# Nanobody substitutions against an RsbRD N-terminal domain protein

The target was a bacterial RsbT co-antagonist protein RsbRD N-terminal domain-containing protein.

Target sequence: MAAKKSASAAIPPKERERFEECVAGIRSFLELWTQFYWAFRHAFLGEPVTSQSEYQFLQMKSEVARRHQFLFEQLGDLYINGGLLTDLLRMIVNLEKVSKTQKDNYHKIEKFWHMVFLNLQDTLISIQFRLDQEDKQ

Starting nanobody (VHH), numbered sequentially along the chain: QVQLVEYGGGSVQAGGYLRLSCVASGSSFSRLANGWYRQAPGKERELVASISQSSKAFYADSVKGRFTISRDNAKNTVYLQMNSLKPEDTAVYYCAAWNVFNPGEKYWGQGTQVTVSS

Predicted structure:
């Protein structure tokens, strides 16, 4: 038994399928993440906030939280800096509050949004690296 | 498109060190992930280290603690510092770059030979 192989042990077939599902999930999550950005940015830029737009935004927040939790549960340490997403969701309470946010605080929200975007990309690389190490064919 | 050129290969004795560099031409370098692969004679090309556009680094277990990948976006360059070299590290080392969302379509350099003698 080689120590090199034991340290990077092969991924079981069911675990490989789970990781591949997470990769596909992250791709679709990044699309939702972009939609989430434009929703709160339009509110900041002055688009009227209605009861309907608030409801739709809060549904989007719930979906974001659900996808975050799934990744956290499925990936553990492979999910790069996942806790930052939770922090951002606490900063964005609803569209009305975003529409009244001062510029400096809004720029902080955008910075955190971009960092989460990069962390999701880093998570893709983390999974792909793991898969590459286990399945060189 | 992106073109990659590797530098810094050569021959060293076991326990020695080398620093590889990979210089990219192309305006999209900073938007790509980068990695170093190696291929020993008769073996398949294997990923040694990768670095994301946010400079998060990943290493194969066989090189962890000995090799360090880094990037300098201002110079469009990725580095691989190789310390405590072993004869098992002898290979052609290839620089690669890719879009994280399409990792199967990589840009490759021509490779640089690293030879570690005991």
């Amino acid at each position: 038994m080689a120590a090199k192989k034991s340290a990077s042990a092969a991924i079981p077939p069911k675990e490989r399928e789970r990781f591949e599902e997470c990769v596909a999930g992250i791709r679709s999550f990044l699309e939702l993440w972009t939609q989430f950005y434009w929703a709160f940015r339009h509110a900041f830029l002055g688009e009227p906030v209605t009861s309907q737009s608030e409801y739709q935004f809060l549904q989007m927040k719930s979906e974001v939280a659900r996808r975050h939790q799934f990744l956290f549960e499925q990936l553990g340490d492979l999910y790069i800096n996942g806790g930052l997403l939770t922090d951002l969701l606490r900063m964005i309470v609803n569209l009305e509050k975003v529409s009244k946010t001062q510029k400096d605080n809004y720029h902080k929200i955008e910075k955190f949004w971009h960092m989460v975007f990069l962390n999701l990309q880093d998570t893709l690389i983390s999974i792909q690296f793991r898969l590459d190490q286990e399945d060189k064919q | 498109q992106v073109q990659l050129v590797e530098y810094g290969g050569g021959s060293v004795q076991a326990g020695g060190y080398l620093r590889l560099s990979c210089v990219a031409s192309g305006s999209s370098f900073s938007r790509l992930a980068n990695g170093w692969y190696r291929q020993a004679p008769g073996k398949e090309r294997e990923l040694v280290a990768s670095i994301s556009q946010s400079s998060k680094a990943f290493y194969a277990d066989s090189v962890k603690g000995r090799f360090t990948i880094s990037r300098d976006n201002a110079k469009n360059t990725v580095y691989l510092q190789m310390n405590s070299l072993k004869p098992e590290d002898t290979a052609v080392y290839y620089c690669a770059a890719w879009n994280v969302f399409n990792p199967g379509e990589k840009y490759w350099g021509q490779g640089t030979q690293v030879t570690v003698s005991s």

All structures here were generated by a model, and their binding effects were predicted rather than measured.

## 1. V100A

The predicted effect of V100A on binding, judged against the starting design, was a large reduction. In the binder's CDR3, V100 had packed against target residues L124 and I125 and made a backbone hydrogen bond to Q128. The mutant could not be placed reliably on the target. Alanine lacks valine's two methyl branches, and the starting interface may have depended on that hydrophobic contact.

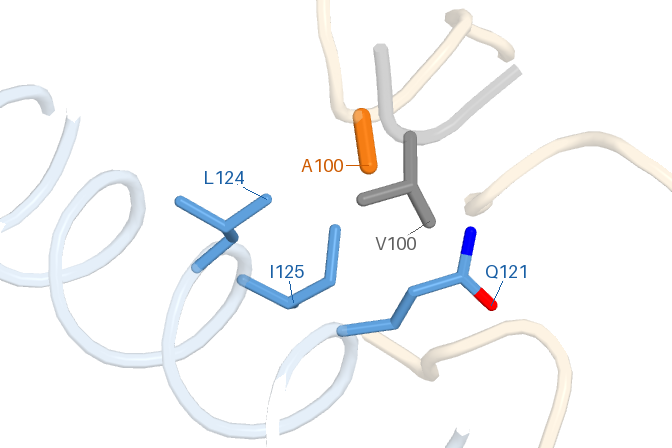
V100A beside target residues Q121, L124 and I125, with the old side chain gray, the new one orange and the target's residues blue. Throughout, dashed lines are the polar contacts of just the one model drawn; some don't hold up in repeat predictions, and the text doesn't count them.

## 2. S52K

Against the starting design, S52K likely lost heavily on binding. S52, in CDR2, had formed a hydrogen bond with the target's D122. Lysine could in principle pair with that aspartate, but no convincing binding mode emerged. A long side chain may not fit where serine's short hydroxyl already reached its partner.

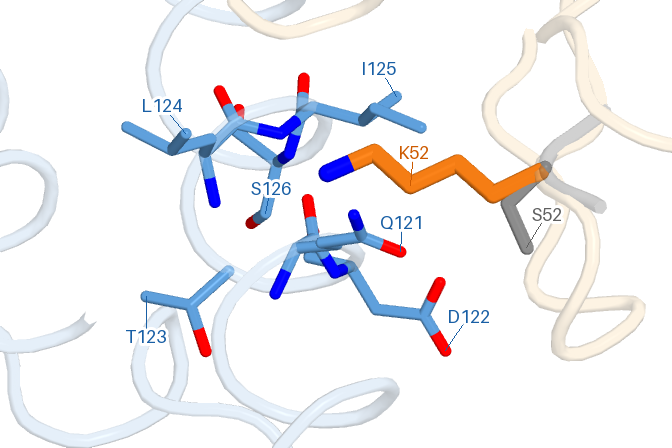
S52K laid onto the earlier design's pose, beside target residues Q121 to S126.

## 3. S52Y

Much weaker binding to the target was computed for S52Y, again without a dependable model of the complex. Tyrosine retains a hydroxyl but carries it at the far end of a bulky ring, probably out of position for the target's D122. Together with the lysine result, this suggested little room at binder position 52.

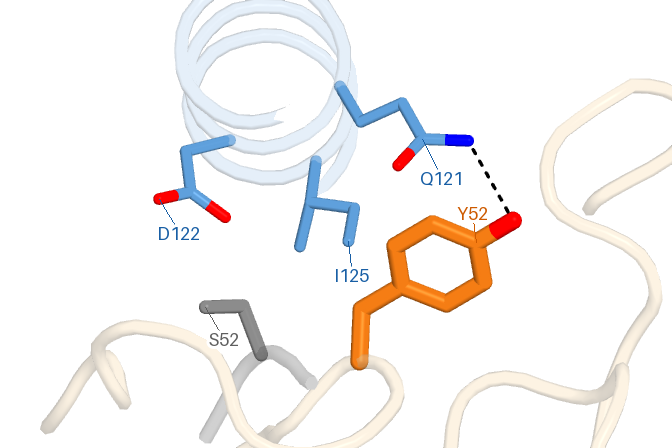
S52Y near target residues Q121, D122 and I125.

## 4. P103H

With P103H, the binder ended up binding worse in the model. The CDR3 proline had rested against the target's Q128. Histidine kept that contact and added a hydrogen bond to the target's D132.

Elsewhere, however, the binder's L47 lost its backbone hydrogen bond to target Q133, and the binder's F101 came off target L124. Proline may have helped hold the loop in shape, and the new bond apparently did not offset these losses.

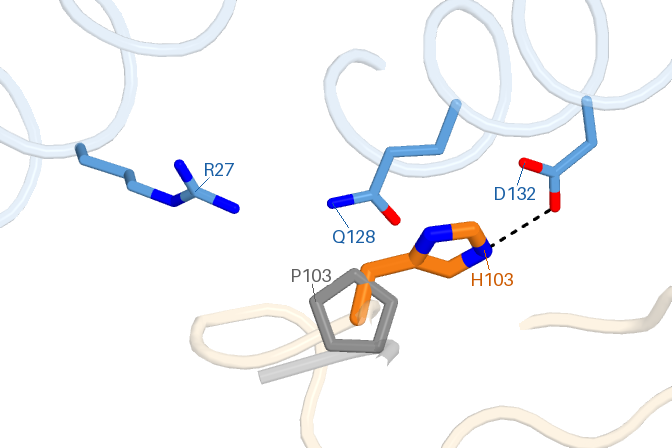
P103H with target residues R27, Q128 and D132.

## 5. S52A, K56S, F101Y and P103R

Given S52A, K56S, F101Y and P103R together, the model expected greatly diminished binding. In CDR2, S52A removed the hydroxyl that bonded to target D122, and K56S shortened a residue that had only grazed target I80 and D122. In CDR3, F101Y added a polar group to a ring lying against target L30, Q121 and L124, while P103R put a flexible, charged residue beside target Q128. The mutant's position on the target was uncertain, and no single substitution could be blamed.

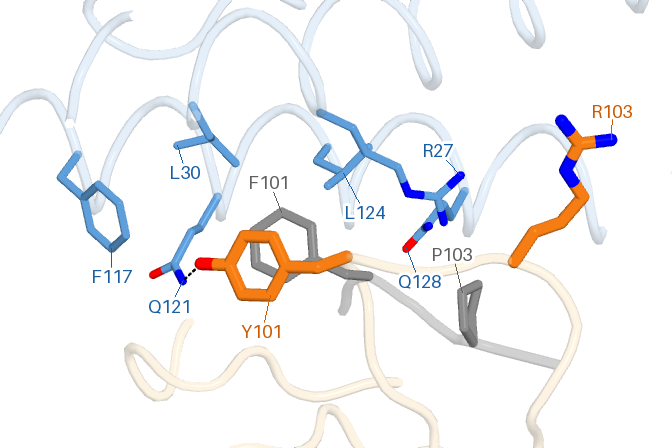
F101Y and P103R with target residues R27, L30, F117, Q121, L124 and Q128.

## 6. Q53R

The predicted effect of Q53R, judged against the starting design, was a large reduction in binding. Q53, in CDR2, had made only glancing contact with the target's L118 and Q121, and the mutant gave no reliable pose. Arginine's length or charge may have been hard to accommodate, but such faint contacts did not explain so large a loss.

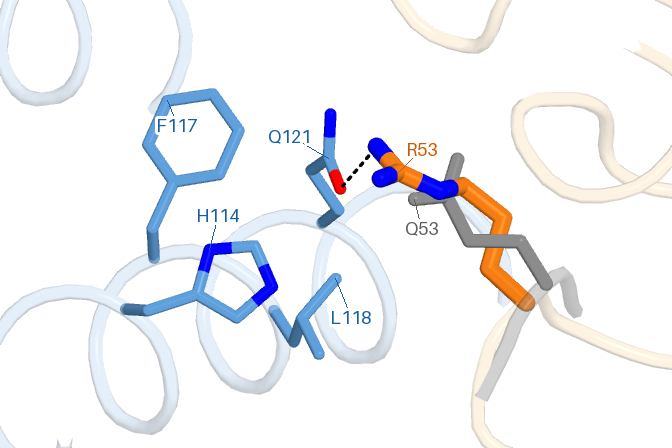
Q53R near target residues H114, F117, L118 and Q121.

## 7. A33V

Against the starting design, A33V likely won on binding by a wide margin. A33, in CDR1, had scarcely reached the target's I125, whereas valine packed against it. The added methyl groups probably filled a gap beside this hydrophobic helix residue, which the binder's F58 and V100 also contacted. The mutant became the best design so far, and V33 was carried forward.

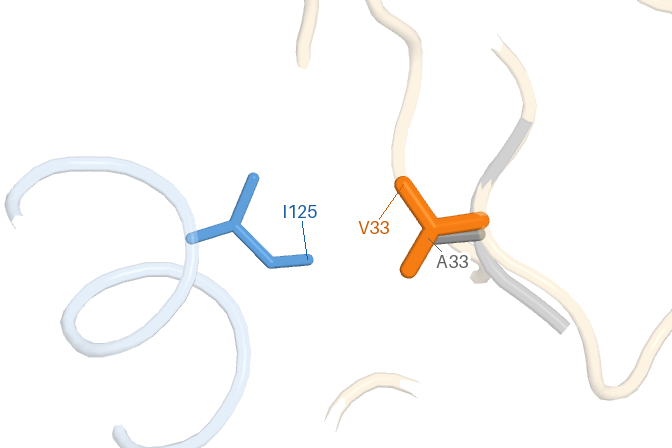
A33V beside target residue I125.

## 8. V100A with V33 present

Weaker binding was computed for V100A when it was made in the best design so far. This time the complex could be modelled. A100 kept the packing on target I125 and the backbone hydrogen bond to Q128, but no longer reached L124, which plausibly accounted for the loss. The penalty was milder than in the first mutant, perhaps because the binder's V33 now helped cover target I125. The substitution was not kept.

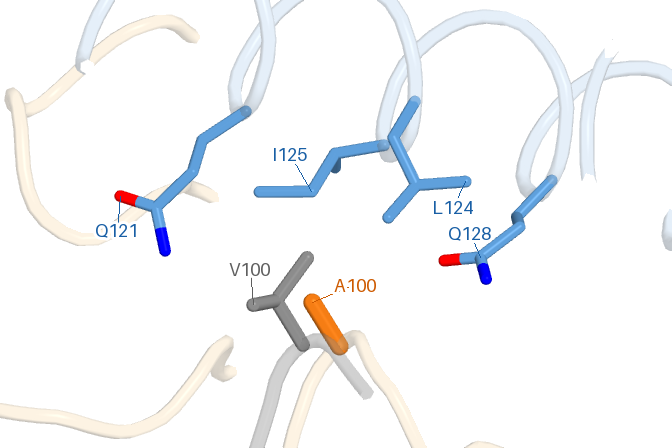
V100A with target residues Q121, L124, I125 and Q128.

## 9. S50T, F58W, Y59M and F101L

With S50T, F58W, Y59M and F101L, the binder was predicted to end up binding far worse than the best design so far. The three CDR2 substitutions all bordered the target's F129: the binder's S50 had packed on it, Y59 had brushed it, and F58 had covered it along with I125 and S126. F101L removed the CDR3 ring that lay against target R27, L30, Q121 and L124.

No trustworthy pose was found. Crowding near target F129 and loss of the ring were both plausible causes, but they could not be separated.

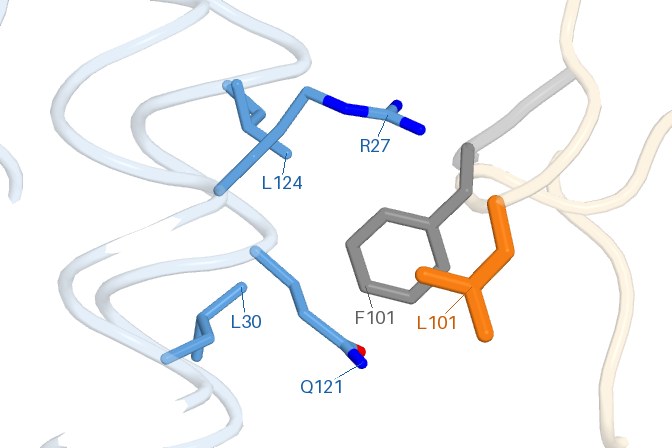
F101L laid onto the earlier design's pose, with target residues R27, L30, Q121 and L124.

## 10. Q53P

Given Q53P, the model expected essentially unaltered binding. In the best design so far, Q53 formed a hydrogen bond with the target's Q121. Proline gave that up and only brushed target I125. The bond therefore seemed to contribute little, or proline's stiffening of CDR2 made up for it. The best design so far stayed the same.

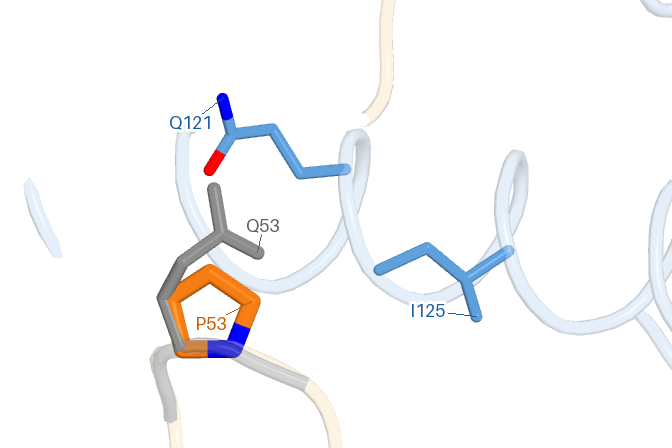
Q53P with target residues Q121 and I125.

## 11. R31L, Q53P, Y59F and V100A

The predicted effect of R31L, Q53P, Y59F and V100A, judged against the best design so far, was an improvement. Binder position 31, in CDR1, had no consistent target contact as either arginine or leucine, and position 59 only grazed target F129 with or without its hydroxyl. P53 packed on target Q121 in place of the hydrogen bond. A100 again lost target L124 while retaining I125 and Q128. The neighboring binder residue F101 gained packing on target F117 and lost it on R27.

Alone, Q53P had been neutral and V100A unfavorable, so the gain could have come from the other two substitutions or from the combination. The contacts did not settle this. All four were carried forward in the new best design so far.

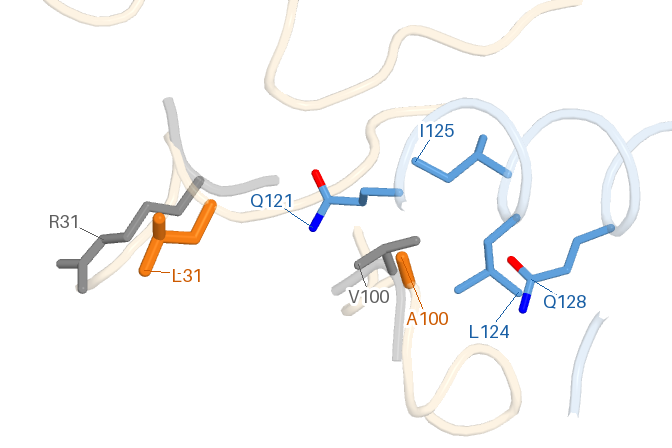
V100A and R31L, with target residues Q121, L124, I125 and Q128.

## 12. S52D, S54N, F58Y and F59Y

Against the best design so far, the CDR2 combination S52D, S54N, F58Y and F59Y likely lost badly on binding. Both serines had formed hydrogen bonds with the target's D122, and S52D brought a negative charge next to that acid. F58Y added a hydroxyl to the ring covering target I125, S126 and F129, while F59Y restored the original tyrosine at the edge. The model found no credible placement. Charge repulsion was a reasonable suspect, though it was not tested alone.

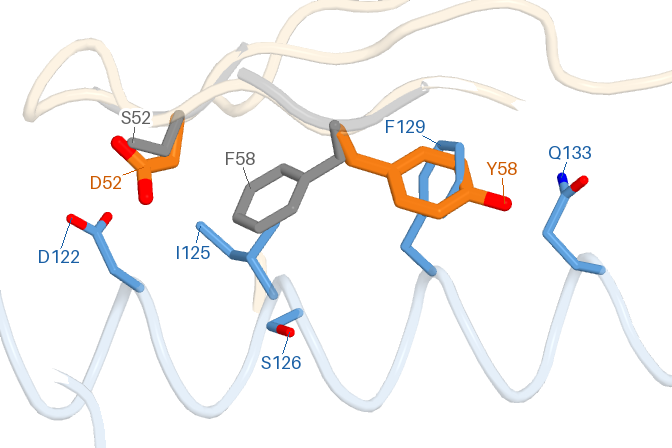
F58Y and S52D laid onto the earlier design's pose, with target residues D122, I125, S126, F129 and Q133.

## 13. A100R

Much weaker binding than for the best design so far was computed for A100R. Alanine had packed on target I125 and made the backbone hydrogen bond to Q128, but arginine held no lasting contact. The binder shifted on the target, its K56 leaving target D122 and its F101 leaving target F117. A long, charged side chain probably could not fit the snug hydrophobic site that had accepted valine and alanine.

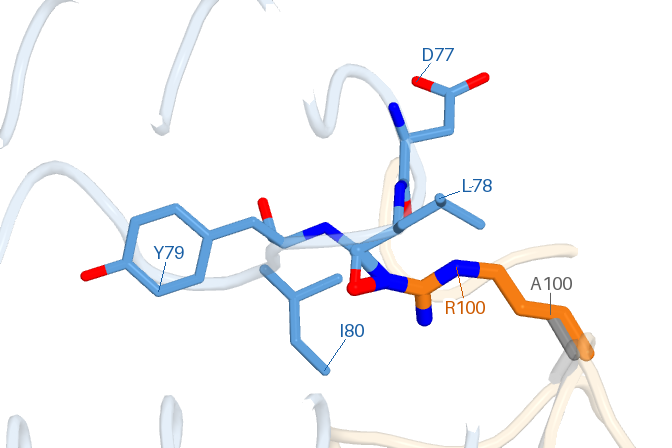
A100R with the old binder laid onto the new pose, showing target residues D77, L78, Y79 and I80.

## 14. F58L

With F58L, the modelled binder ended up binding about as well as before. Leucine packed on the same target residues as phenylalanine, I125, S126 and F129, suggesting that hydrophobic bulk mattered more here than aromaticity. The binder's F101 lost its contact with target F117 at no evident net cost. F58L was not carried forward.

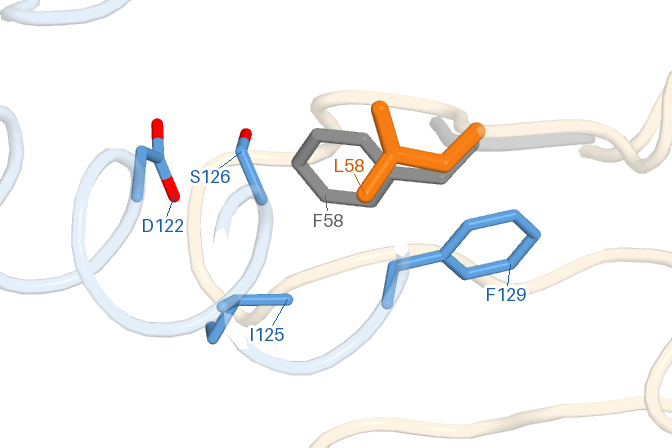
F58L with target residues D122, I125, S126 and F129.

## 15. S54R, F59Y, A100S and P103K

Given S54R, F59Y, A100S and P103K, the model expected sharply diminished binding relative to the best design so far. R54 replaced serine's hydrogen bond to target D122 with a salt bridge, packed on L118 and D122, and bonded to N119. Y59 still only brushed target F129. S100 kept its contacts with target I125 and Q128 and, like the binder's N102, gained a backbone hydrogen bond to target R27. K103 grazed target R27, where proline had grazed Q128.

The added polar contacts evidently did not compensate for other changes. The binder's F101 lost target L124, as it had with P103H, hinting that replacing the proline disturbed CDR3. That cause was not isolated, and none of the substitutions was kept.

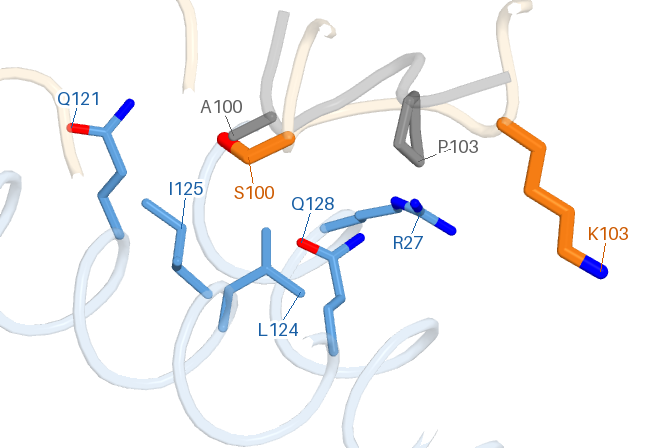
A100S and P103K with target residues R27, Q121, L124, I125 and Q128.

## The final design

The best design overall was mutant 11, carrying R31L, A33V, Q53P, Y59F and V100A. Its predicted binding was far better than that of the starting design, and its interface was modelled with moderate confidence.

Final sequence: QVQLVEYGGGSVQAGGYLRLSCVASGSSFSLLVNGWYRQAPGKERELVASISPSSKAFFADSVKGRFTISRDNAKNTVYLQMNSLKPEDTAVYYCAAWNAFNPGEKYWGQGTQVTVSS

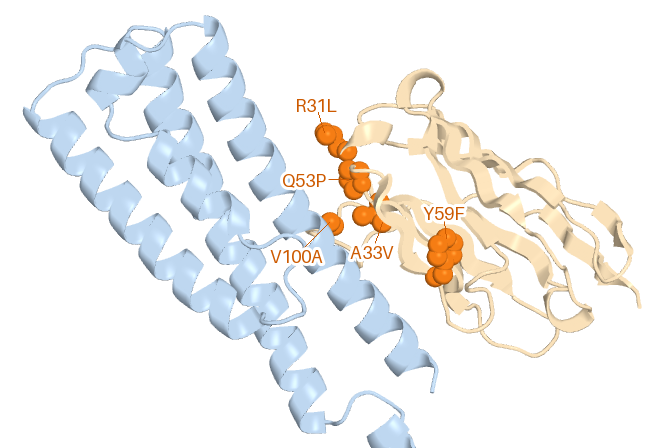
The final complex, with the target pale blue, the binder pale orange and the side chains that differ from the start as orange spheres.

## What the predictions favored

The predictions favored close hydrophobic packing around the target's I125 and F129. Valine at binder position 33 gave the clearest single gain, and position 58 accepted phenylalanine or leucine. Binder residues S50 and L47 also packed on target F129, while framework residues L47 and R45 made backbone hydrogen bonds to target Q133 and K136, respectively.

In CDR3, position 100 suited a small hydrophobic residue that kept the backbone bond to target Q128. Valine beat alanine in direct comparisons, and alanine succeeded only within a combination. The best design retained P103 and F101, the latter against target L30, F117 and L124. In CDR2, it kept short hydrogen-bonding serines at 52 and 54 facing target D122, although 54 was never varied alone.

The predictions argued against bulky residues at binder position 52, arginine at 53 or 100, and new polar contacts gained at the expense of existing packing.